# Designing a nanobody against a Rap1a immunity protein domain

An arginine projects from a helix of the target, offering both a positive charge and a long stem to pack against. The target is a Rap1a immunity protein domain-containing protein from Rhodobacterales, and the sequence shown may be one domain of it.

Target sequence: MSAICAIYPQESAAEGFTGSEFTEWSEAGQNNYIETSVTMAGMVFSQTHPSVATCINYWYFASASGDSEVKMIRDTVEQYNTAHPSGVILAVILRECPLDS

Starting nanobody: QVQLVESGGGLVQAGGSLRLSCAASGFTFPVWRMEWYRQAPGKEREGVASIYINGHGTRYADSVKGRFTISRDNAKNTVYLQMNSLKPEDTAVYYCNVETLDESLVFYDYWGQGTQVTVSA

Predicted structure:
């Protein structure tokens, strides 16, 4: 019986992580972040919108183009570098795999 | 005000070549993806080719692979479609489509008015 987490004050996120900081990471670090983000989105959507999760598998994980989706996502985060990289990644996912698909 | 101006269409004999251009202007946000679509009389509009920011991620319809090449000039916000080995079945109105992503991470589409391509036997 401990369903209630302790509530701690959360520091302001006003200076949060953005694409500008992300672009300073190594390519390997950037790729790991993108893969983790897409994997998490796929897991969430498998429970809420299974057609989106299926689309992510075909579009991202089964792509015959090798790294081309990762390169495109990385370039998009770099172009929109004042936004949180996870927000940009999610926007791209939902553009390629819309919720009503 | 967003404007898309297609050019380069016309009448050409089978086996010939054309180069389409679409000059894009008036955007307040970066252009993310540029695409060509086509619509033949009595048929649904279909995607022909697309190109993402920085030239990564080109895509082609199977019917045009190896014959058509998409490219873009980011300095001019212009997308090109080089069409080689044209066939009568390539006859259609060709439309430019441009996609932007705004500060709220919302995608928008913009369409040109189209340019006619007619390929005679």
């Amino acid at each position: 019986m401990s369903a209630i987490c302790a509530i701690y004050p959360q520091e302001s996120a006003a200076e949060g992580f953005t694409g500008s900081e992300f672009t300073e990471w190594s390519e390997a670090g950037q790729n790991n972040y993108i893969e983790t983000s897409v994997t998490m989105a796929g897991m969430v959507f498998s429970q809420t919108h299974p057609s989106v999760a299926t689309c992510i598998n075909y579009w991202y994980f089964a792509s015959a183009s090798g790294d081309s989706e990762v390169k495109m996502i990385r370039d998009t985060v770099e172009q929109y570098n004042t936004a949180h990289p996870s927000g940009v990644i999610l926007a791209v996912i939902l553009r390629e795999c819309p919720l009503d698909s | 005000q967003v404007q898309l101006v297609e050019s380069g269409g016309g009448l050409v004999q089978a086996g010939g070549s054309l180069r389409l251009s679409c000059a894009a202007s008036g955007f307040t946000f970066p252009v993310w993806r540029m695409e060509w679509y086509r619509q033949a009389p009595g048929k649904e509009r279909e995607g022909v080719a697309s190109i993402y920011i920085n030239g990564h991620g080109t895509r082609y319809a199977d019917s045009v692979k190896g014959r058509f090449t998409i490219s873009r000039d980011n300095a001019k916000n212009t997308v090109y479609l080089q069409m080689n080995s044209l066939k009568p079945e390539d006859t259609a109105v060709y439309y430019c489509n441009v996609e932007t992503l705004d500060e709220s991470l919302v995608f928008y589409d913009y369409w040109g008015q189209g340019t006619q391509v007619t390929v005679s036997a």

Numbering runs sequentially along each chain, with no antibody scheme. All structures and effects here are computed, and none is confirmed by experiment.

That arginine, R95, initially forms salt bridges with E99 and D109 in CDR3, the binder's third binding loop. From CDR1, W32 rests against the target's M72, T76, V92 and R95, while CDR2 reaches the stretch from E69 to Q79. Each round alters the current lead, meaning the best design so far.

## The helix around R95

What happens when CDR3 takes D102S and F107W together? The pair is predicted to improve binding. Position 102 has no lasting contact before or after. W107 keeps the phenylalanine's packing against the target's A91, V92 and R95, and its ring NH allows a hydrogen bond to the A91 backbone. The binder's L101 also reaches A91. Tryptophan seems the likelier contributor, though this round cannot separate the substitutions. Both carry forward.

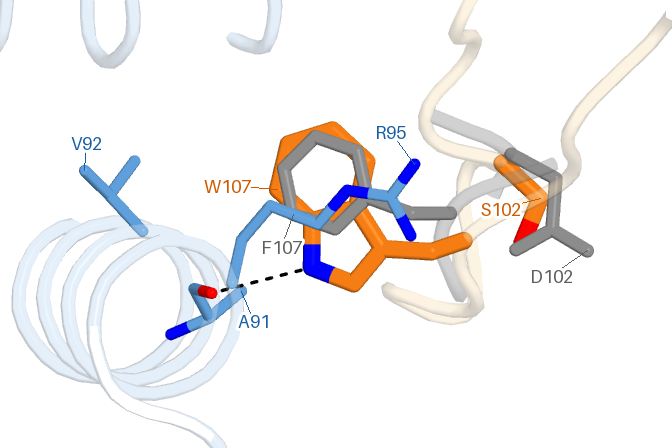
F107W and D102S with target residues A91, V92 and R95, showing old side chains in gray, new ones in orange and the target's in blue. Here and below, any dashes link polar atoms that lie close in one sampled model; the text goes by what most predictions agree on, which may be fewer bonds.

## CDR1 and CDR2 near M72 and Q79

How does I53G in CDR2 fare? Its predicted effect is strongly negative. I53 lies against the target's Q79, and with glycine the binder cannot be placed reliably. Lost packing or a looser loop may be responsible in this version of the design.

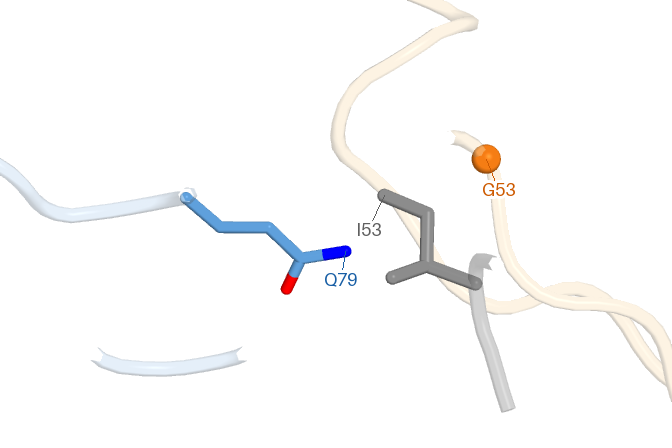
I53G with the target's Q79.

What about P30V in CDR1 with Y52F in CDR2? Together they are predicted to impair binding severely. P30 touches the target's Q79 and Y80, with a backbone hydrogen bond to Y80, while Y52 leans on M72 and hydrogen bonds to E96. Phenylalanine lacks the hydroxyl for that bond, but the variant's placement is too uncertain to show what fails.

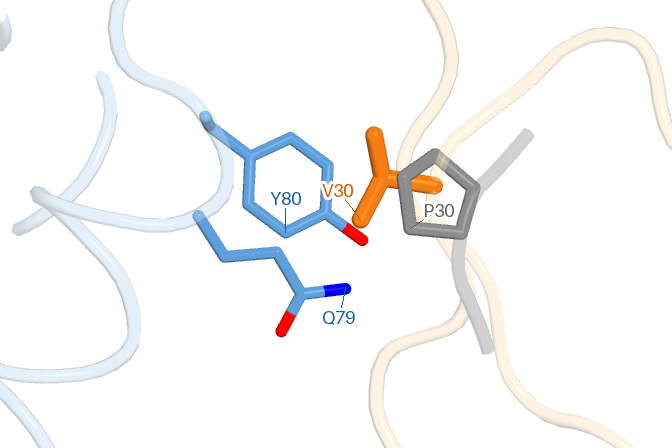
P30V with the target's Q79 and Y80.

And if Y52F is paired with F29D in CDR1? Predicted binding is essentially unchanged, and the current lead stays. F52 keeps its ring against the target's M72 but loses the bond to E96, and neither residue at 29 holds a steady contact. Both substitutions could be harmless, or their effects could cancel.

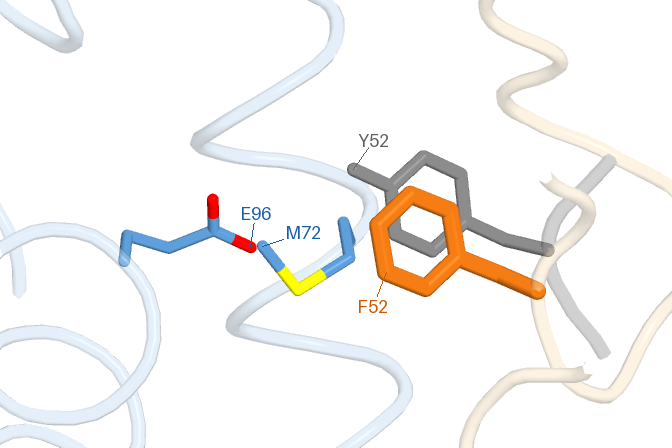
Y52F with the target's M72 and E96.

What follows from combining the neighbors Y52F and I53G? The predicted effect is large and negative. The binder gives up the hydroxyl that reaches the target's E96 and the side chain that meets Q79, and no dependable arrangement emerges. I53G alone does similar harm, so Y52F need not be the cause.

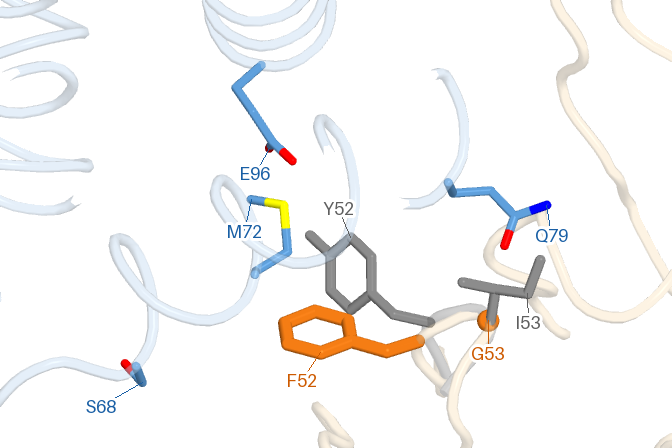
Y52F and I53G, overlaid on the earlier pose, with the target's S68, M72, Q79 and E96.

## CDR3 along the surface from Y80 to R95

What does L105G do in CDR3? It is predicted to impair binding greatly. Leucine covers the target's A83, G87 and V88, whereas glycine makes no persistent contact. These small, nonpolar residues offer a surface that a hydrophobic side chain can bury, and the design at this stage appears to depend on that.

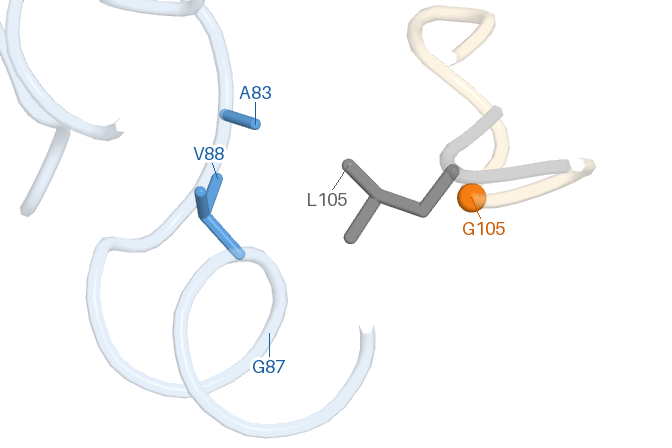
L105G with the target's A83, G87 and V88.

How does the binder respond to I53A with L101I in CDR3? The predicted effect is sharply negative. Alanine shortens the side chain that meets the target's Q79, and isoleucine moves the branch point of the one against Y80 and A91. Either could disturb the fit, but no trustworthy pose is available to tell.

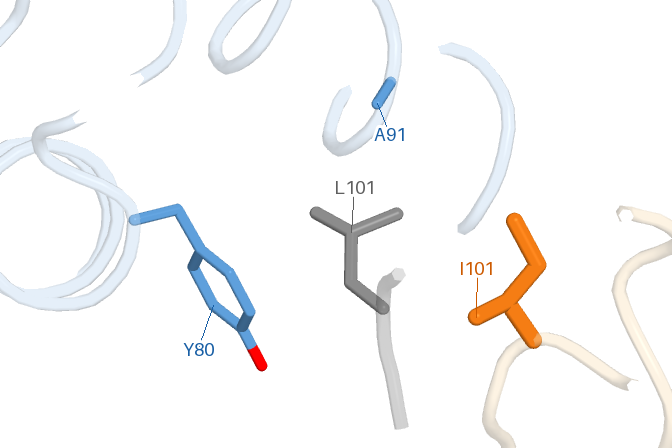
L101I, overlaid on the earlier pose, with the target's Y80 and A91.

What if W107F restores phenylalanine while Y108E changes its neighbor? This pair is predicted to impair binding. F107 still lies against the target's A91, V92 and R95 but cannot bond to the A91 backbone, and the binder's L101 moves from A91 to V88. Position 108 has no stable contact either way. The missing hydrogen bond is a plausible cause, although Y108E could act indirectly.

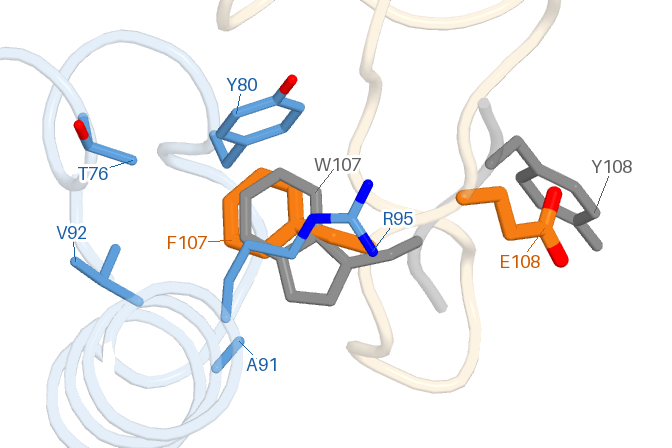
W107F and Y108E with the target's T76, Y80, A91, V92 and R95.

Where does W107N alone leave the design? It is predicted to impair binding badly. Tryptophan supplies both broad packing and the bond to the target's A91, and with asparagine the complex has no reliable geometry. Asparagine can donate hydrogen bonds too, so the ring's reach and surface probably matter.

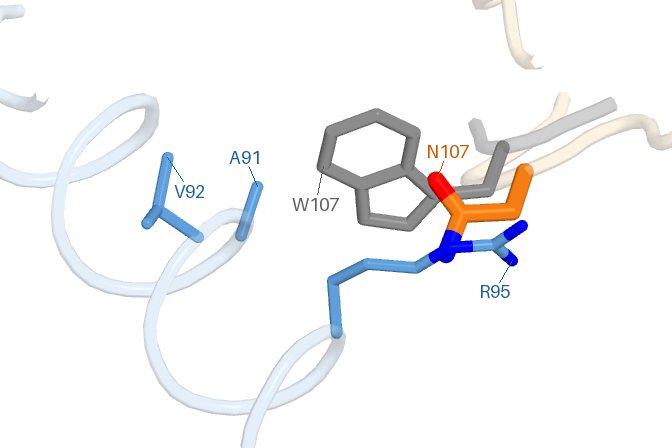
W107N, overlaid on the earlier pose, with the target's A91, V92 and R95.

How does an aromatic ring fare in L105F? The predicted effect is negative. Phenylalanine retains leucine's contacts with the target's A83, G87 and V88 and adds A91. The contacts do not explain the decline, a reminder that touching more residues need not mean fitting better.

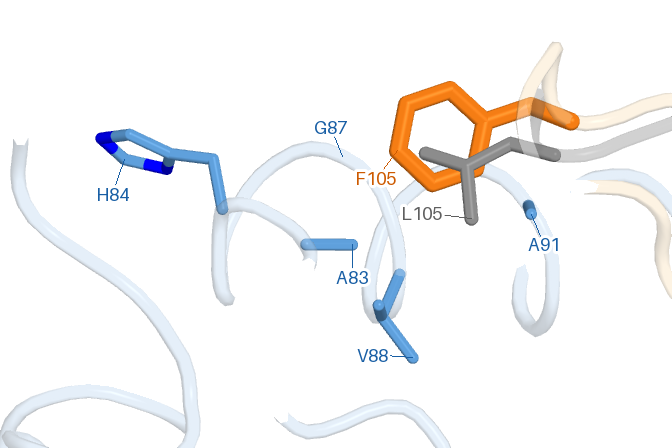
L105F with the target's A83, H84, G87, V88 and A91.

## CDR1 and CDR2 along the stretch from S68 to Y80

What does F29D do by itself? It is predicted to improve binding, and it joins the current lead. Position 29 still makes no steady contact, so the effect is presumably indirect. The binder's N54 gains a hydrogen bond to the backbone of the target's D75, while P30 and I53 leave Q79 and Y52 releases E96. The earlier neutral pairing now suggests that Y52F offsets this gain, though the E96 bond, absent in both variants, cannot explain why.

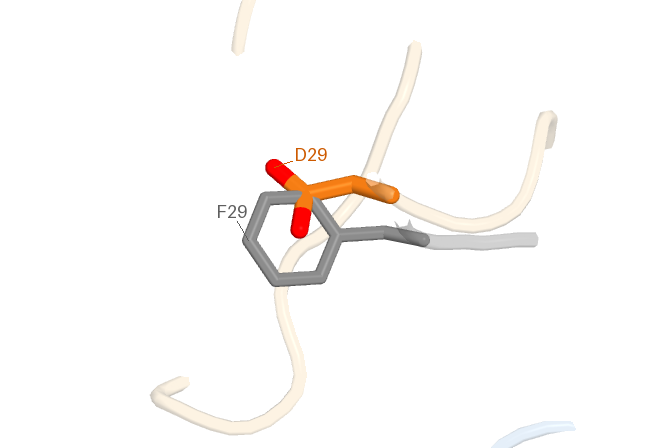
F29D, with no target residue near enough to be drawn.

What happens when P30V and I53G now come together? The predicted effect is positive, and both carry forward. V30 keeps the backbone bond to the target's Y80 and nestles against T76, Q79 and Y80, while G53 only grazes M72. The binder shifts: its W32 trades T76 for I73, its Y52 meets S68 and hydrogen bonds to E69, and its V31 loses a backbone bond to Q79.

Each substitution appears earlier in a much poorer variant. With D29 present, however, I53 has already left Q79, so removing its side chain may cost little. Neither substitution can take the credit alone.

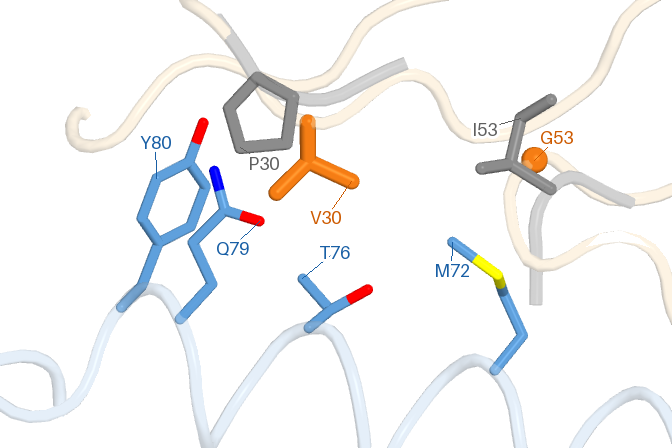
P30V and I53G, with the old binder overlaid on the new pose, beside the target's M72, T76, Q79 and Y80.

## The middle of CDR3 near Y80 and V88

How does L105V fare in this shifted arrangement? It is predicted to impair binding substantially. Leucine sits against the target's G87 and V88, but valine merely brushes them, along with A83 and A91. Contacts also change farther away: the binder's V30 leaves T76 and W32 leaves I73, while R59 gains a salt bridge to E69. A shorter side chain branching close to the backbone may unsettle the wider fit.

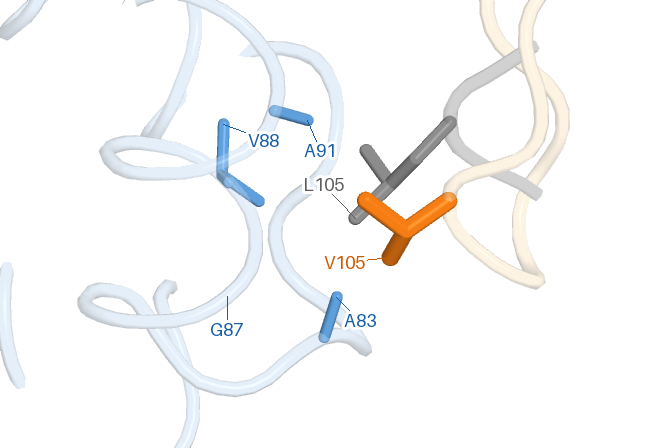
L105V with the target's A83, G87, V88 and A91.

What of L105G when it comes with S102T? The predicted effect is about neutral, and neither is kept. G105 gives up the target's G87 and V88 and only skims A91, position 102 remains marginal at Y80, and the binder's E103 loses its backbone bond to Y80. These contacts do not explain why glycine is now tolerated. The shifted pose or T102 may compensate.

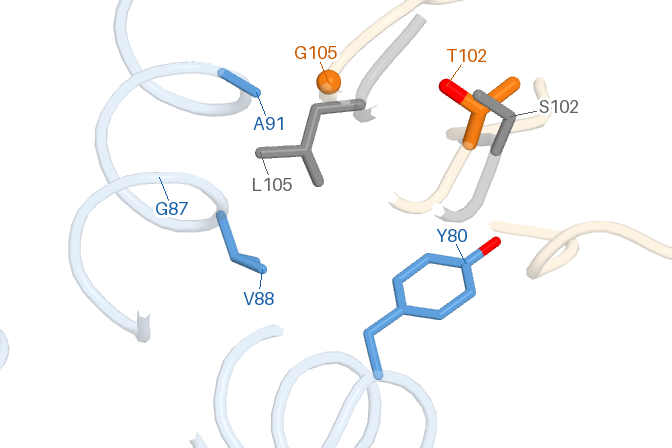
L105G and S102T with the target's Y80, G87, V88 and A91.

And the much bulkier L105W? Predicted binding stays about level, so leucine remains. Tryptophan keeps the target's G87 and V88 and extends to Y80 and A83, but the binder loses E103's backbone bond to Y80 and E99's packing against R95. Its R33 also moves away from the like-charged R95. Gains and losses may balance.

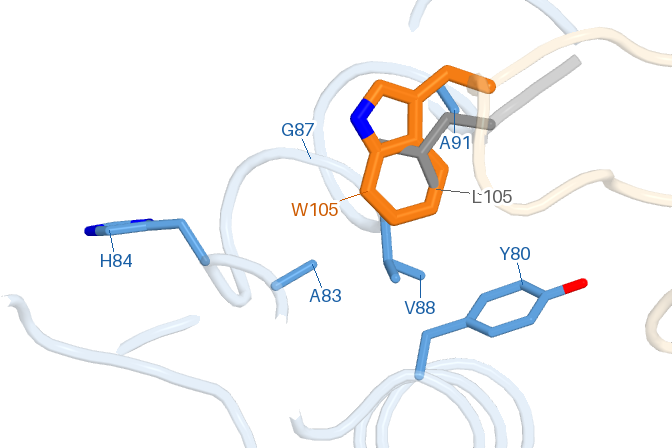
L105W with the target's Y80, A83, H84, G87, V88 and A91.

What comes of E103S in the same loop? The predicted effect is negligible, and the current lead stands. Serine loses glutamate's hydrogen bond to the target's T82 but preserves the packing and backbone bond at Y80. The T82 bond therefore seems to contribute little.

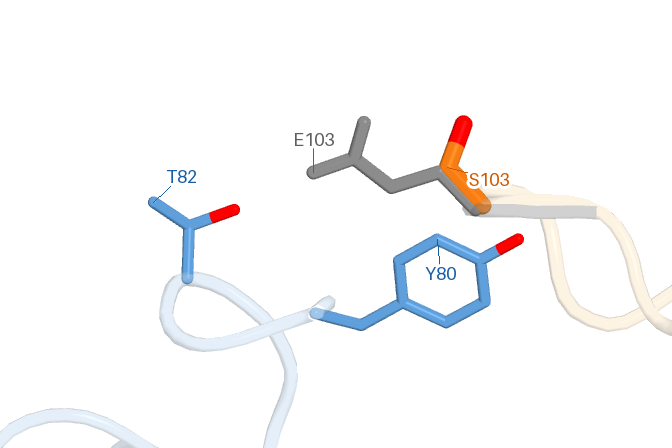
E103S with the target's Y80 and T82.

## The contacts at Y80 and A91

What happens when V30P and W107F restore two starting residues? The pair is predicted to impair binding severely and is set aside. Proline makes only glancing contact with the target's Q79 and Y80, without valine's packing or backbone bond. F107 keeps its packing but loses the bond to A91. The binder shifts, taking its W32 off I73 and its Y52 off S68 and E69. Either reversal, or both, could be responsible.

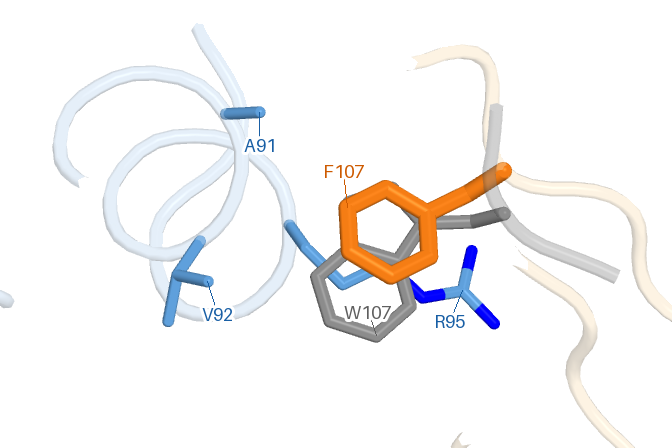
W107F with the target's A91, V92 and R95.

## The whole interface

The best design carries F29D, P30V, I53G, D102S and F107W. It is predicted to bind far better than the start, with a confidently modelled interface.

Final sequence: QVQLVESGGGLVQAGGSLRLSCAASGFTDVVWRMEWYRQAPGKEREGVASIYGNGHGTRYADSVKGRFTISRDNAKNTVYLQMNSLKPEDTAVYYCNVETLSESLVWYDYWGQGTQVTVSA

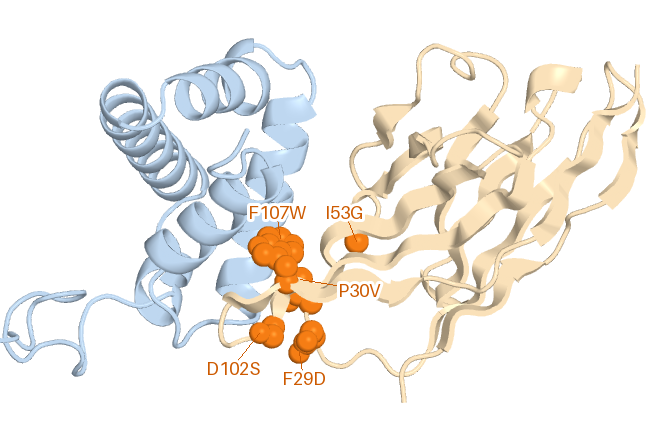
The final complex, with the target in pale blue, the binder in pale orange and side chains that differ from the start as orange spheres.

The predictions favor tryptophan at binder position 107, a broad ring that covers the target's A91, V92 and R95 and bonds to the A91 backbone. Acidic E99 and D109 pair with R95, basic R33 pairs with E96, and aromatic W32 covers M72, I73 and V92, although no round tests those binder positions.

In CDR1 and CDR2, they favor aspartate at 29 and, with it in place, valine at 30 together with glycine at 53. That combination sets valine against the target's T76, Q79 and Y80 and lets the binder's Y52 bond to E69. At 105, nothing tried surpasses leucine against the target's G87 and V88, while 103 accepts glutamate or serine.

The predictions argue against asparagine at 107, valine or phenylalanine at 105, and trimming I53 while it still rests on the target's Q79. Glycine at 53 or 105 is tolerated only in some settings, so each needs judging alongside the rest of the binder.